Side-chain swaps in a nanobody against the toxin CcdB

The target was the toxin CcdB from Azospirillaceae: MRHLDVCINPDAAGSPDHPVPYLLVVQGDHVEVATSRVVIPLARLHPGSPVARELTPVVEVAGERLVVMSPLIAGIPVRDIGPAVASLTERHSEIRRAIDVLTGDF

The starting nanobody, numbered sequentially like the target, was: QLQLVESGGGLVQAGGSMRLSCAASGSNAIPYDGWHRQAPGKQRELVAAILLTFTWYDDSVKGRFTISRDNTKNTVYLQMNSLKVEDTAVYYCARFVLSDDEFRTYWGQGTQVTVSS

Here is the predicted structure of the unmutated complex.
């Protein structure tokens, strides 16, 4: 799995109404930790409103709109991250901005 | 194991109001909480969600329902105003949270809301 890979959340497997189908890898590829990855959960968004500005941007994966749940950023064991099914490299600047907003003093 | 207990449901006249509560036992991680509902013969659908102070609502309830959290009581609320017969459903709270190094989703048992005409 690589930086900005969209991976299946194993906790959501087999549950089409699970609120968080994917995990976004935000750990840089040069950070070679074998046992864990830093991820941000991607939550389903129903029609209505995306959110908060730049902190929790809305992205699209396989035709589904998802919220980047930046405040839930966490390092988790690799065994708890499913296979990569997409990539958000085309949204790199938005993801970086969300992390900057989360961690920055503006 | 973390448990979620919903309360506050029951029977109400159309146009009335009701507040649902979802009390959670123990967790210090930042949660993503939501209220879902399931009407007879339908799939469960997300109605409202909250992360920190940010809230989301389904279009069918926007302006009528308000989700909120009291962190001191570890309780999430759904204030439902201007209730309609089509709001009749079993309402479930759900919590997505990091627990024991795993992301987990916990579901409450559900509480019935019945809106009479």
């Amino acid at each position: 799995m690589r930086h900005l890979d969209v991976c299946i959340n194993p906790d959501a497997a087999g549950s089409p109404d699970h609120p968080v189908p994917y995990l976004l890898v935000v750990q840089g590829d040069h950070v070679e930790v074998a046992t864990s990855r830093v991820v941000i959960p991607l939550a389903r968004l129903h029609p209505g409103s995306p959110v908060a500005r730049e902190l929790t941007p809305v992205v699209e994966v396989a035709g589904e709109r998802l919220v980047v749940m930046s405040p839930l950023i966490a390092g988790i064991p690799v065994r708890d991250i499913g296979p990569a099914v997409a990539s958000l490299t085309e949204r790199h600047s938005e993801i970086r901005r969300a992390i900057d907003v989360l961690t920055g003093d503006f | 194991q973390l448990q979620l207990v919903e309360s506050g449901g029951g029977l109400v006249q159309a146009g009335g109001s009701m507040r649902l509560s979802c009390a959670a036992s123990g967790s210090n991680a930042i949660p993503y909480d939501g209220w879902h509902r399931q009407a007879p013969g339908k799939q469960r659908e997300l109605v409202a969600a909250i992360l920190l102070t940010f809230t989301w609502y389904d279009d069918s309830v926007k302006g009528r329902f308000t989700i909120s959290r009291d962190n001191t009581k570890n309780t999430v609320y759904l204030q439902m105003n201007s209730l309609k017969v089509e709001d009749t459903a079993v309402y479930y709270c759900a919590r997505f949270v990091l627990s024991d190094d795993e992301f987990r989703t916990y579901w409450g048992q559900g509480t019935q809301v019945t809106v009479s005409s």

All structures and effects on binding described here were computed, not measured.

The first design, Phe54 to Trp in the nanobody's CDR2, showed reduced predicted binding relative to the starting sequence, which served as the template until a design bettered it. Phe54 had rested against target Ala52 and Leu55. The variant could not be placed reliably on the target, so a poor fit of the larger ring was only an inference.

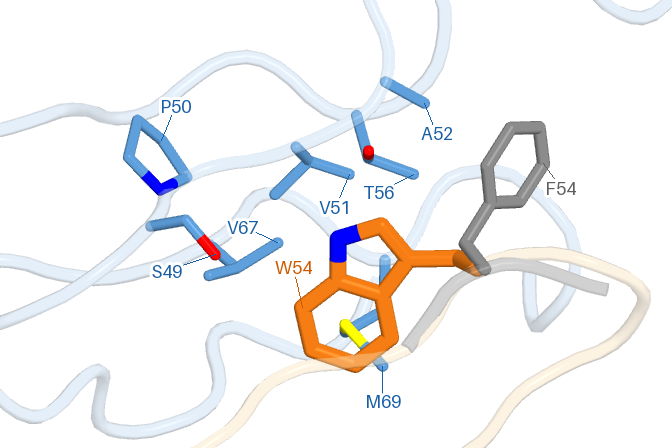
Phe54 to Trp overlaid on the template pose, with the old side chain gray, the new one orange and target residues, including Val51, Ala52 and Thr56, blue. In every panel, a dashed line is a polar contact in that particular model; some don't hold up in repeat predictions, and the text doesn't count them.

For Leu98 to Pro in CDR3, predicted affinity was flat, and the template was kept. Leucine had grazed target Ala74 and Ile76, while proline grazed target Leu72. Contacts gained and lost elsewhere may have offset each other.

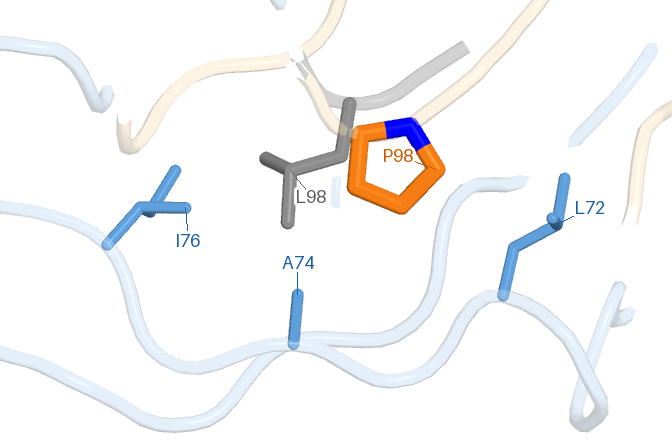
Leu98 to Pro, with target Leu72, Ala74 and Ile76.

Swapping Leu51 to Ile in CDR2 brought a loss in predicted complex formation. Leucine had packed against target Met69, Pro71 and Leu72, and the variant had no dependable pose. Isoleucine is similarly hydrophobic but branches nearer the backbone, suggesting that shape mattered on this patch.

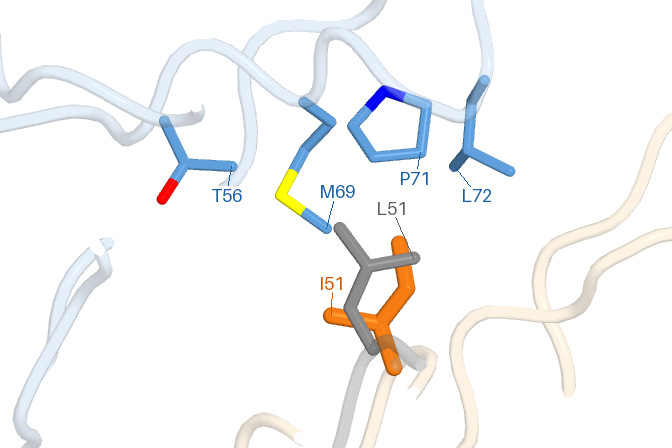
Leu51 to Ile, with target Met69, Pro71 and Leu72.

Against the template, the Leu98 to Glu variant was predicted to bind more weakly. No reliable pose emerged, and leucine's light contact with target Ala74 and Ile76 explained little. A negative charge may have been unwelcome in an already acidic CDR3.

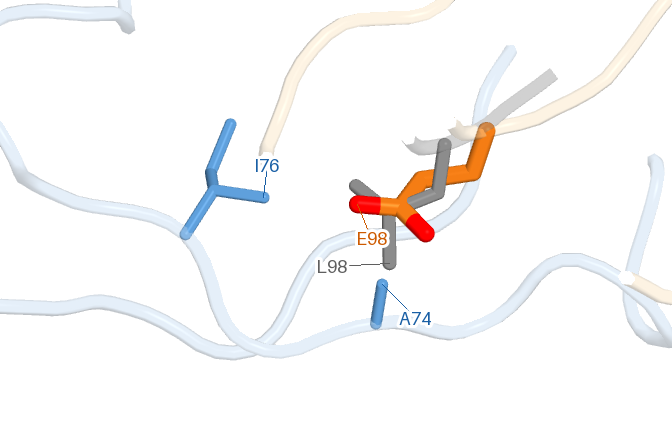
Leu98 to Glu, with target Ala74 and Ile76.

The Tyr32 to Gly design, altered in CDR1, showed greatly reduced predicted binding. The tyrosine had covered target Ala43 and Met69, and the variant's placement was uncertain. Glycine probably removed that packing and may also have loosened the loop.

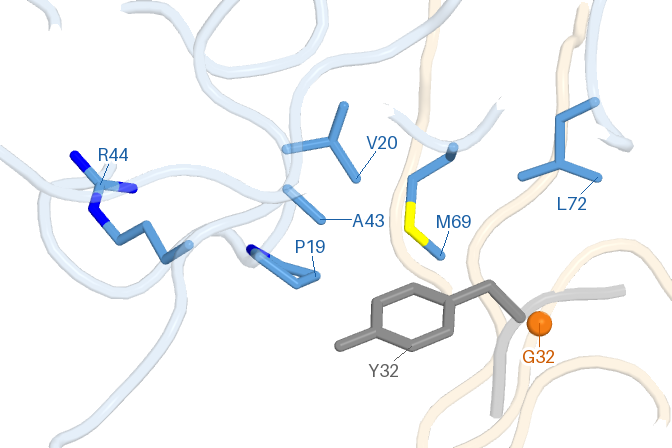
Tyr32 to Gly overlaid on the template pose, with target Ala43 and Met69.

With Tyr32 to Phe and Leu51 to Arg together, predicted affinity fell sharply, and the complex could not be modelled with confidence. Both original residues had touched target Met69. A charge on that nonpolar patch seemed a likelier cause than a missing hydroxyl, but neither swap was tested alone.

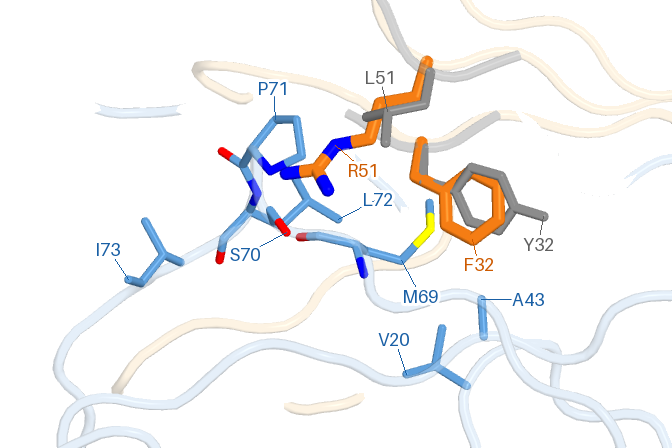
Tyr32 to Phe and Leu51 to Arg overlaid on the template pose, with target Ala43, Met69, Pro71 and Leu72.

Changing Phe96 to Lys in CDR3 caused a large loss in predicted complex formation. The ring had sat against target Val20, Pro41 and Leu72, and the variant gave no trustworthy pose. These nonpolar residues presumably offered nothing to compensate for burying a charge.

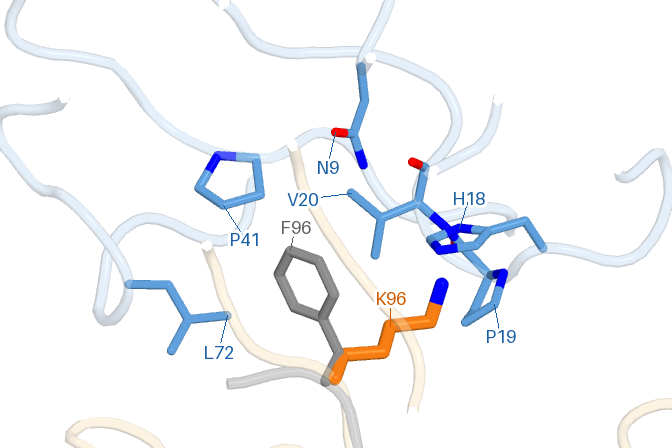
Phe96 to Lys overlaid on the template pose, with target Val20, Pro41 and Leu72.

Compared with the template, the Phe54 to Glu variant was predicted to bind far more tightly. Where phenylalanine had met target Ala52 and Leu55, glutamate lay against target Arg53 and Thr56 and hydrogen-bonded to the threonine. A carboxylate likely suited this basic and polar pair better than either aromatic ring tried. Nearby, binder Trp56 exchanged contact with target Pro50 for Val67. This design became the template.

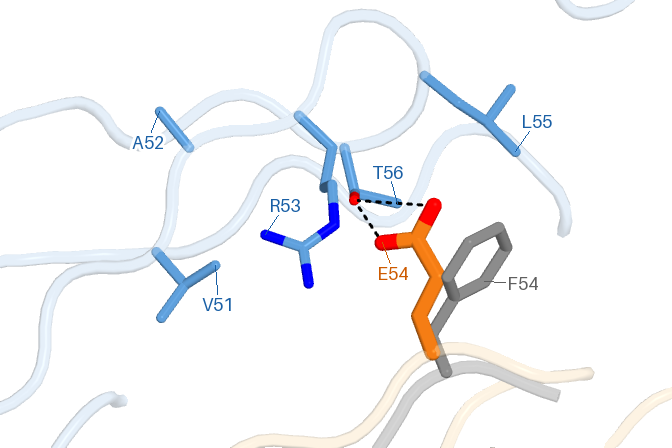
Phe54 to Glu, with target Ala52, Arg53, Leu55 and Thr56.

The Glu102 to Arg design, altered in CDR3, showed improved predicted binding. Glutamate had held a negative charge close to target Asp80. Arginine only brushed that residue in this model, so relief of repulsion was a more plausible explanation than new packing. The swap was carried forward.

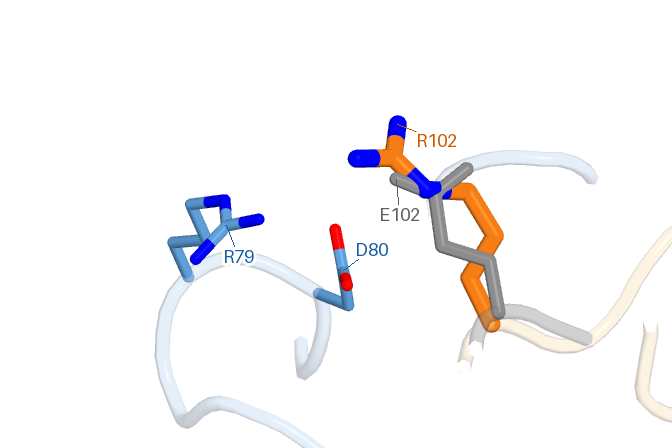
Glu102 to Arg, with target Arg79 and Asp80.

For Tyr32 to Leu combined with Asp101 to Gly in CDR3, predicted affinity rose. Leu32 kept the contact with target Met69 but not Ala43, and binder Leu46, in the framework, gained one with target Leu45. Gly101 still skimmed target Ile76 and Pro77 but no longer reached Asp80. Removing another acid near that aspartate may have helped, although the two contributions could not be separated. Both swaps entered the template.

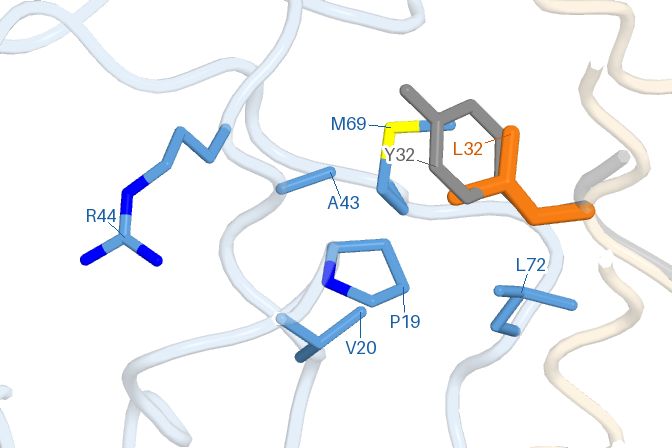
Tyr32 to Leu, with target Ala43 and Met69.

Swapping Asp58 to Ser in CDR2 made essentially no difference to predicted complex formation, and the template stood. Aspartate had hydrogen-bonded to target His46, whereas serine found no lasting partner. That bond was apparently dispensable, or was balanced by new contact between binder Leu32 and target Leu45.

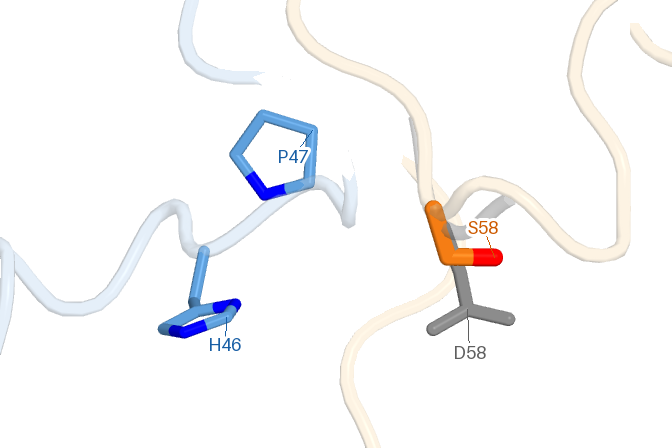
Asp58 to Ser, with target His46 and Pro47.

Relative to the template, the design pairing Leu32 to Val with Trp56 to Met was predicted to bind far more weakly. Valine still reached target Met69. In CDR2, tryptophan had spanned target Leu45, Val67 and Met69, of which methionine retained only Leu45, and binder Arg44 also lost its packing against target Asp17. Loss of the broad ring was a plausible cause, but valine may have contributed.

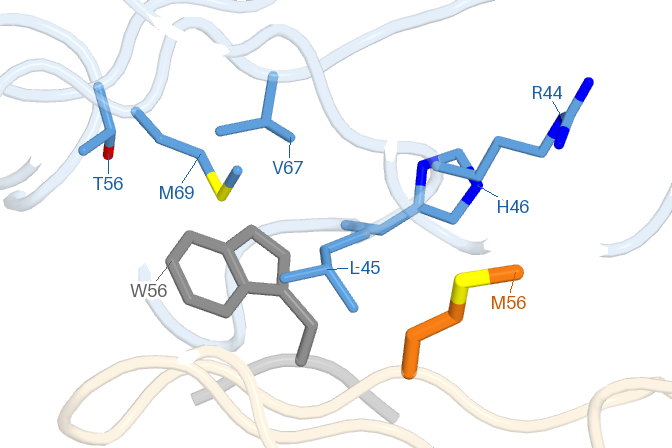
Trp56 to Met, with target Leu45, Val67 and Met69.

The variant carrying Leu52 to Asp in CDR2 and Phe96 to Tyr showed greatly reduced predicted binding. Asp52 gave up leucine's contact with target Pro71. Tyr96 kept the phenylalanine's contacts, reached target His18 and hydrogen-bonded to target Asn9, while binder Arg102 lost a salt bridge it made to target Asp11 in the template. The added contacts evidently did not compensate, and either swap could have been responsible.

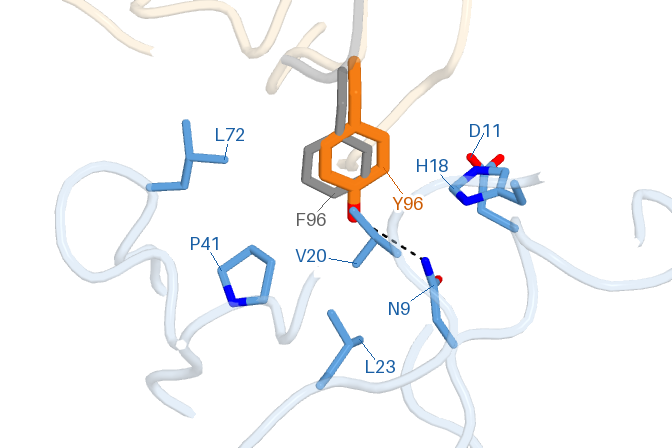
Phe96 to Tyr, with target Asn9, His18, Val20, Pro41 and Leu72.

With Leu98 to Lys, predicted affinity stayed about level. Lysine preserved the packing against target Ala74 and added a hydrogen bond to the backbone of target Gly75, but binder Phe103 lost contact with target Leu72. The swap was not retained.

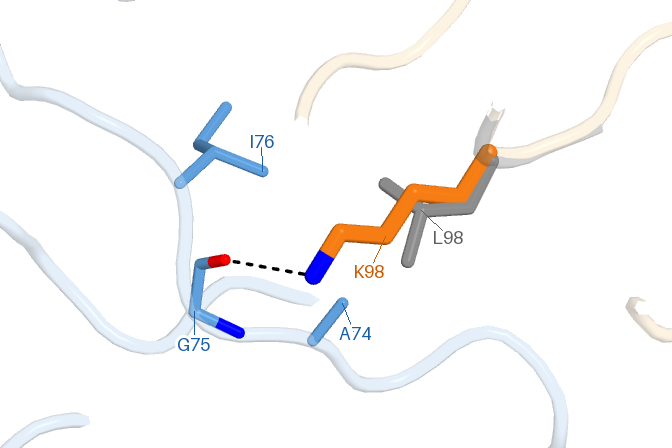
Leu98 to Lys, with target Ala74, Gly75 and Ile76.

Combining Tyr57 to Pro in CDR2 with Phe103 to Ser in CDR3 led to a large loss in predicted complex formation. Phe103 had nestled among target Leu23, Pro41, Leu72, Ala74 and Ile76, whereas serine offered only a hydrogen bond to target Asn9. Binder Arg102 also lost contacts with target Asp11 and Asp80. Lost hydrophobic packing probably mattered, although proline, while scarcely touching the target, may have distorted CDR2.

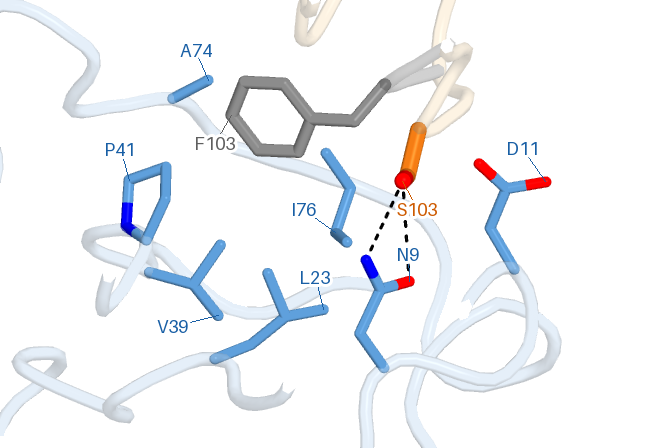
Phe103 to Ser, with target Asn9, Leu23, Pro41, Ala74 and Ile76.

The Asp58 to Leu variant and the template were predicted to bind about equally, and the template was kept. Leucine leaned on target His46 instead of hydrogen-bonding to it, and the bridge from binder Arg102 to target Asp11 was lost. As with serine, position 58 appeared tolerant.

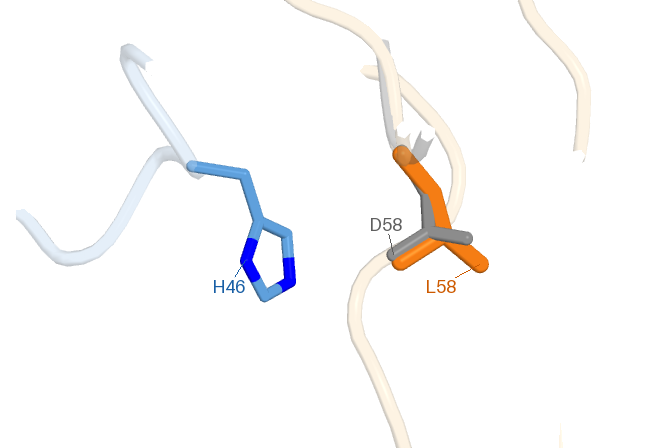
Asp58 to Leu, with target His46.

The design with Ile30 to Met in CDR1 and Phe103 to Val showed much weaker predicted binding. Met30 kept contact with target Leu72 and added Pro71, but Val103 only grazed the site the ring had filled. Binder Leu32 and Arg102 lost contacts too. This again suggested a need for bulk at position 103, though neither swap there was made alone.

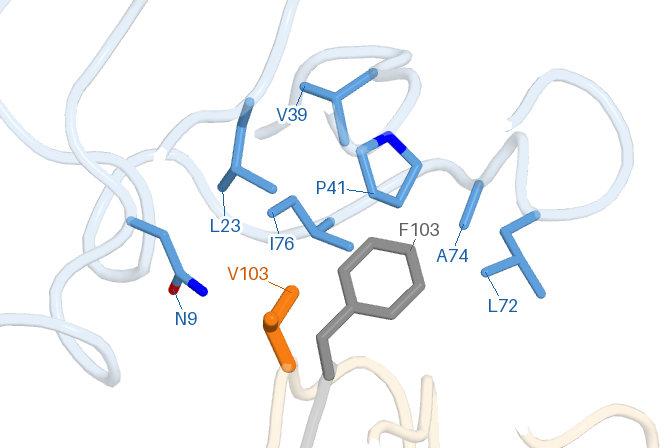
Phe103 to Val, with target Leu23, Pro41, Leu72, Ala74 and Ile76.

For Leu52 to Ile, predicted affinity was essentially unchanged, and the swap was not adopted. Both isomers rested on target Pro71, which suggested that this position was less sensitive to branching than its neighbor, position 51.

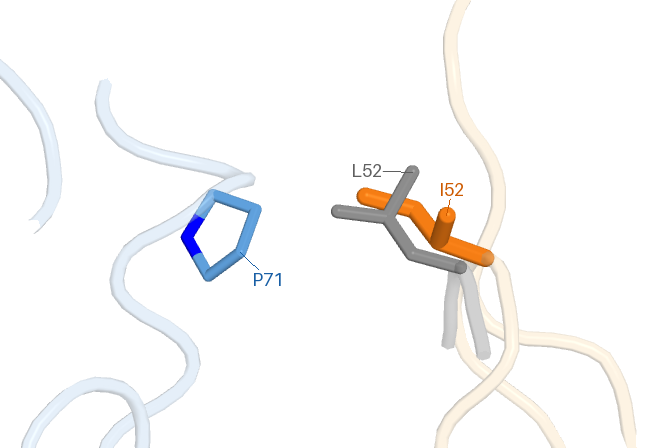
Leu52 to Ile, with target Pro71.

Changing Leu51 to Tyr made no appreciable difference to predicted complex formation. Tyrosine covered the same target residues, Met69, Pro71 and Leu72, while binder Ile30, Leu32 and Leu52 lost their contacts with that patch. Gains elsewhere, including a hydrogen bond from binder His36 to target Asp17, may have compensated. The template was retained.

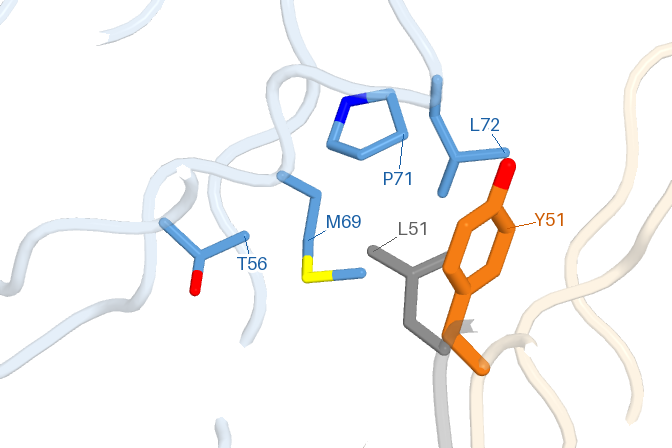
Leu51 to Tyr, with target Met69, Pro71 and Leu72.

The best design overall carried Tyr32 to Leu, Phe54 to Glu, Asp101 to Gly and Glu102 to Arg. It had a confidently modelled interface and was predicted to bind far better than the start. Its sequence was: QLQLVESGGGLVQAGGSMRLSCAASGSNAIPLDGWHRQAPGKQRELVAAILLTETWYDDSVKGRFTISRDNTKNTVYLQMNSLKVEDTAVYYCARFVLSDGRFRTYWGQGTQVTVSS

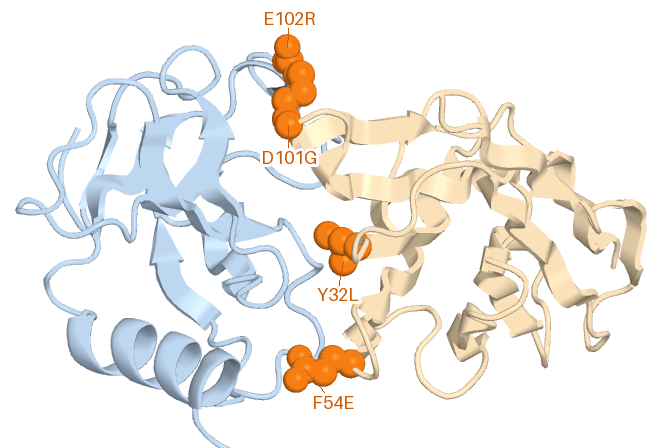
The final complex, with the target pale blue, the nanobody pale orange and side chains differing from the start as orange spheres.

Taken together, the predictions favored a hydrophobic core on the binder. Phe96 and Phe103 covered the target surface around Val20, Leu23, Pro41, Leu72 and Ile76, and Trp56 spanned target Leu45, Val67 and Met69. Binder Ile30, Leu32, Leu51 and Leu52 supplied nonpolar packing across target Met69, Pro71 and Leu72. Around this core, the predictions favored complementary charges: in the final model, Glu54 formed a salt bridge with target Arg53 and a hydrogen bond with Thr56, and Arg102 bridged to target Asp11 and Asp80.

The predictions disfavored an aromatic ring at binder position 54, an acid at 98 or 102, lysine at 96, glycine at 32 and isoleucine at 51. On the evidence of paired swaps only, they also argued against smaller side chains at 56 and 103 and charges at 51 and 52. Position 58 accepted serine or leucine and position 98 proline or lysine, without predicted benefit.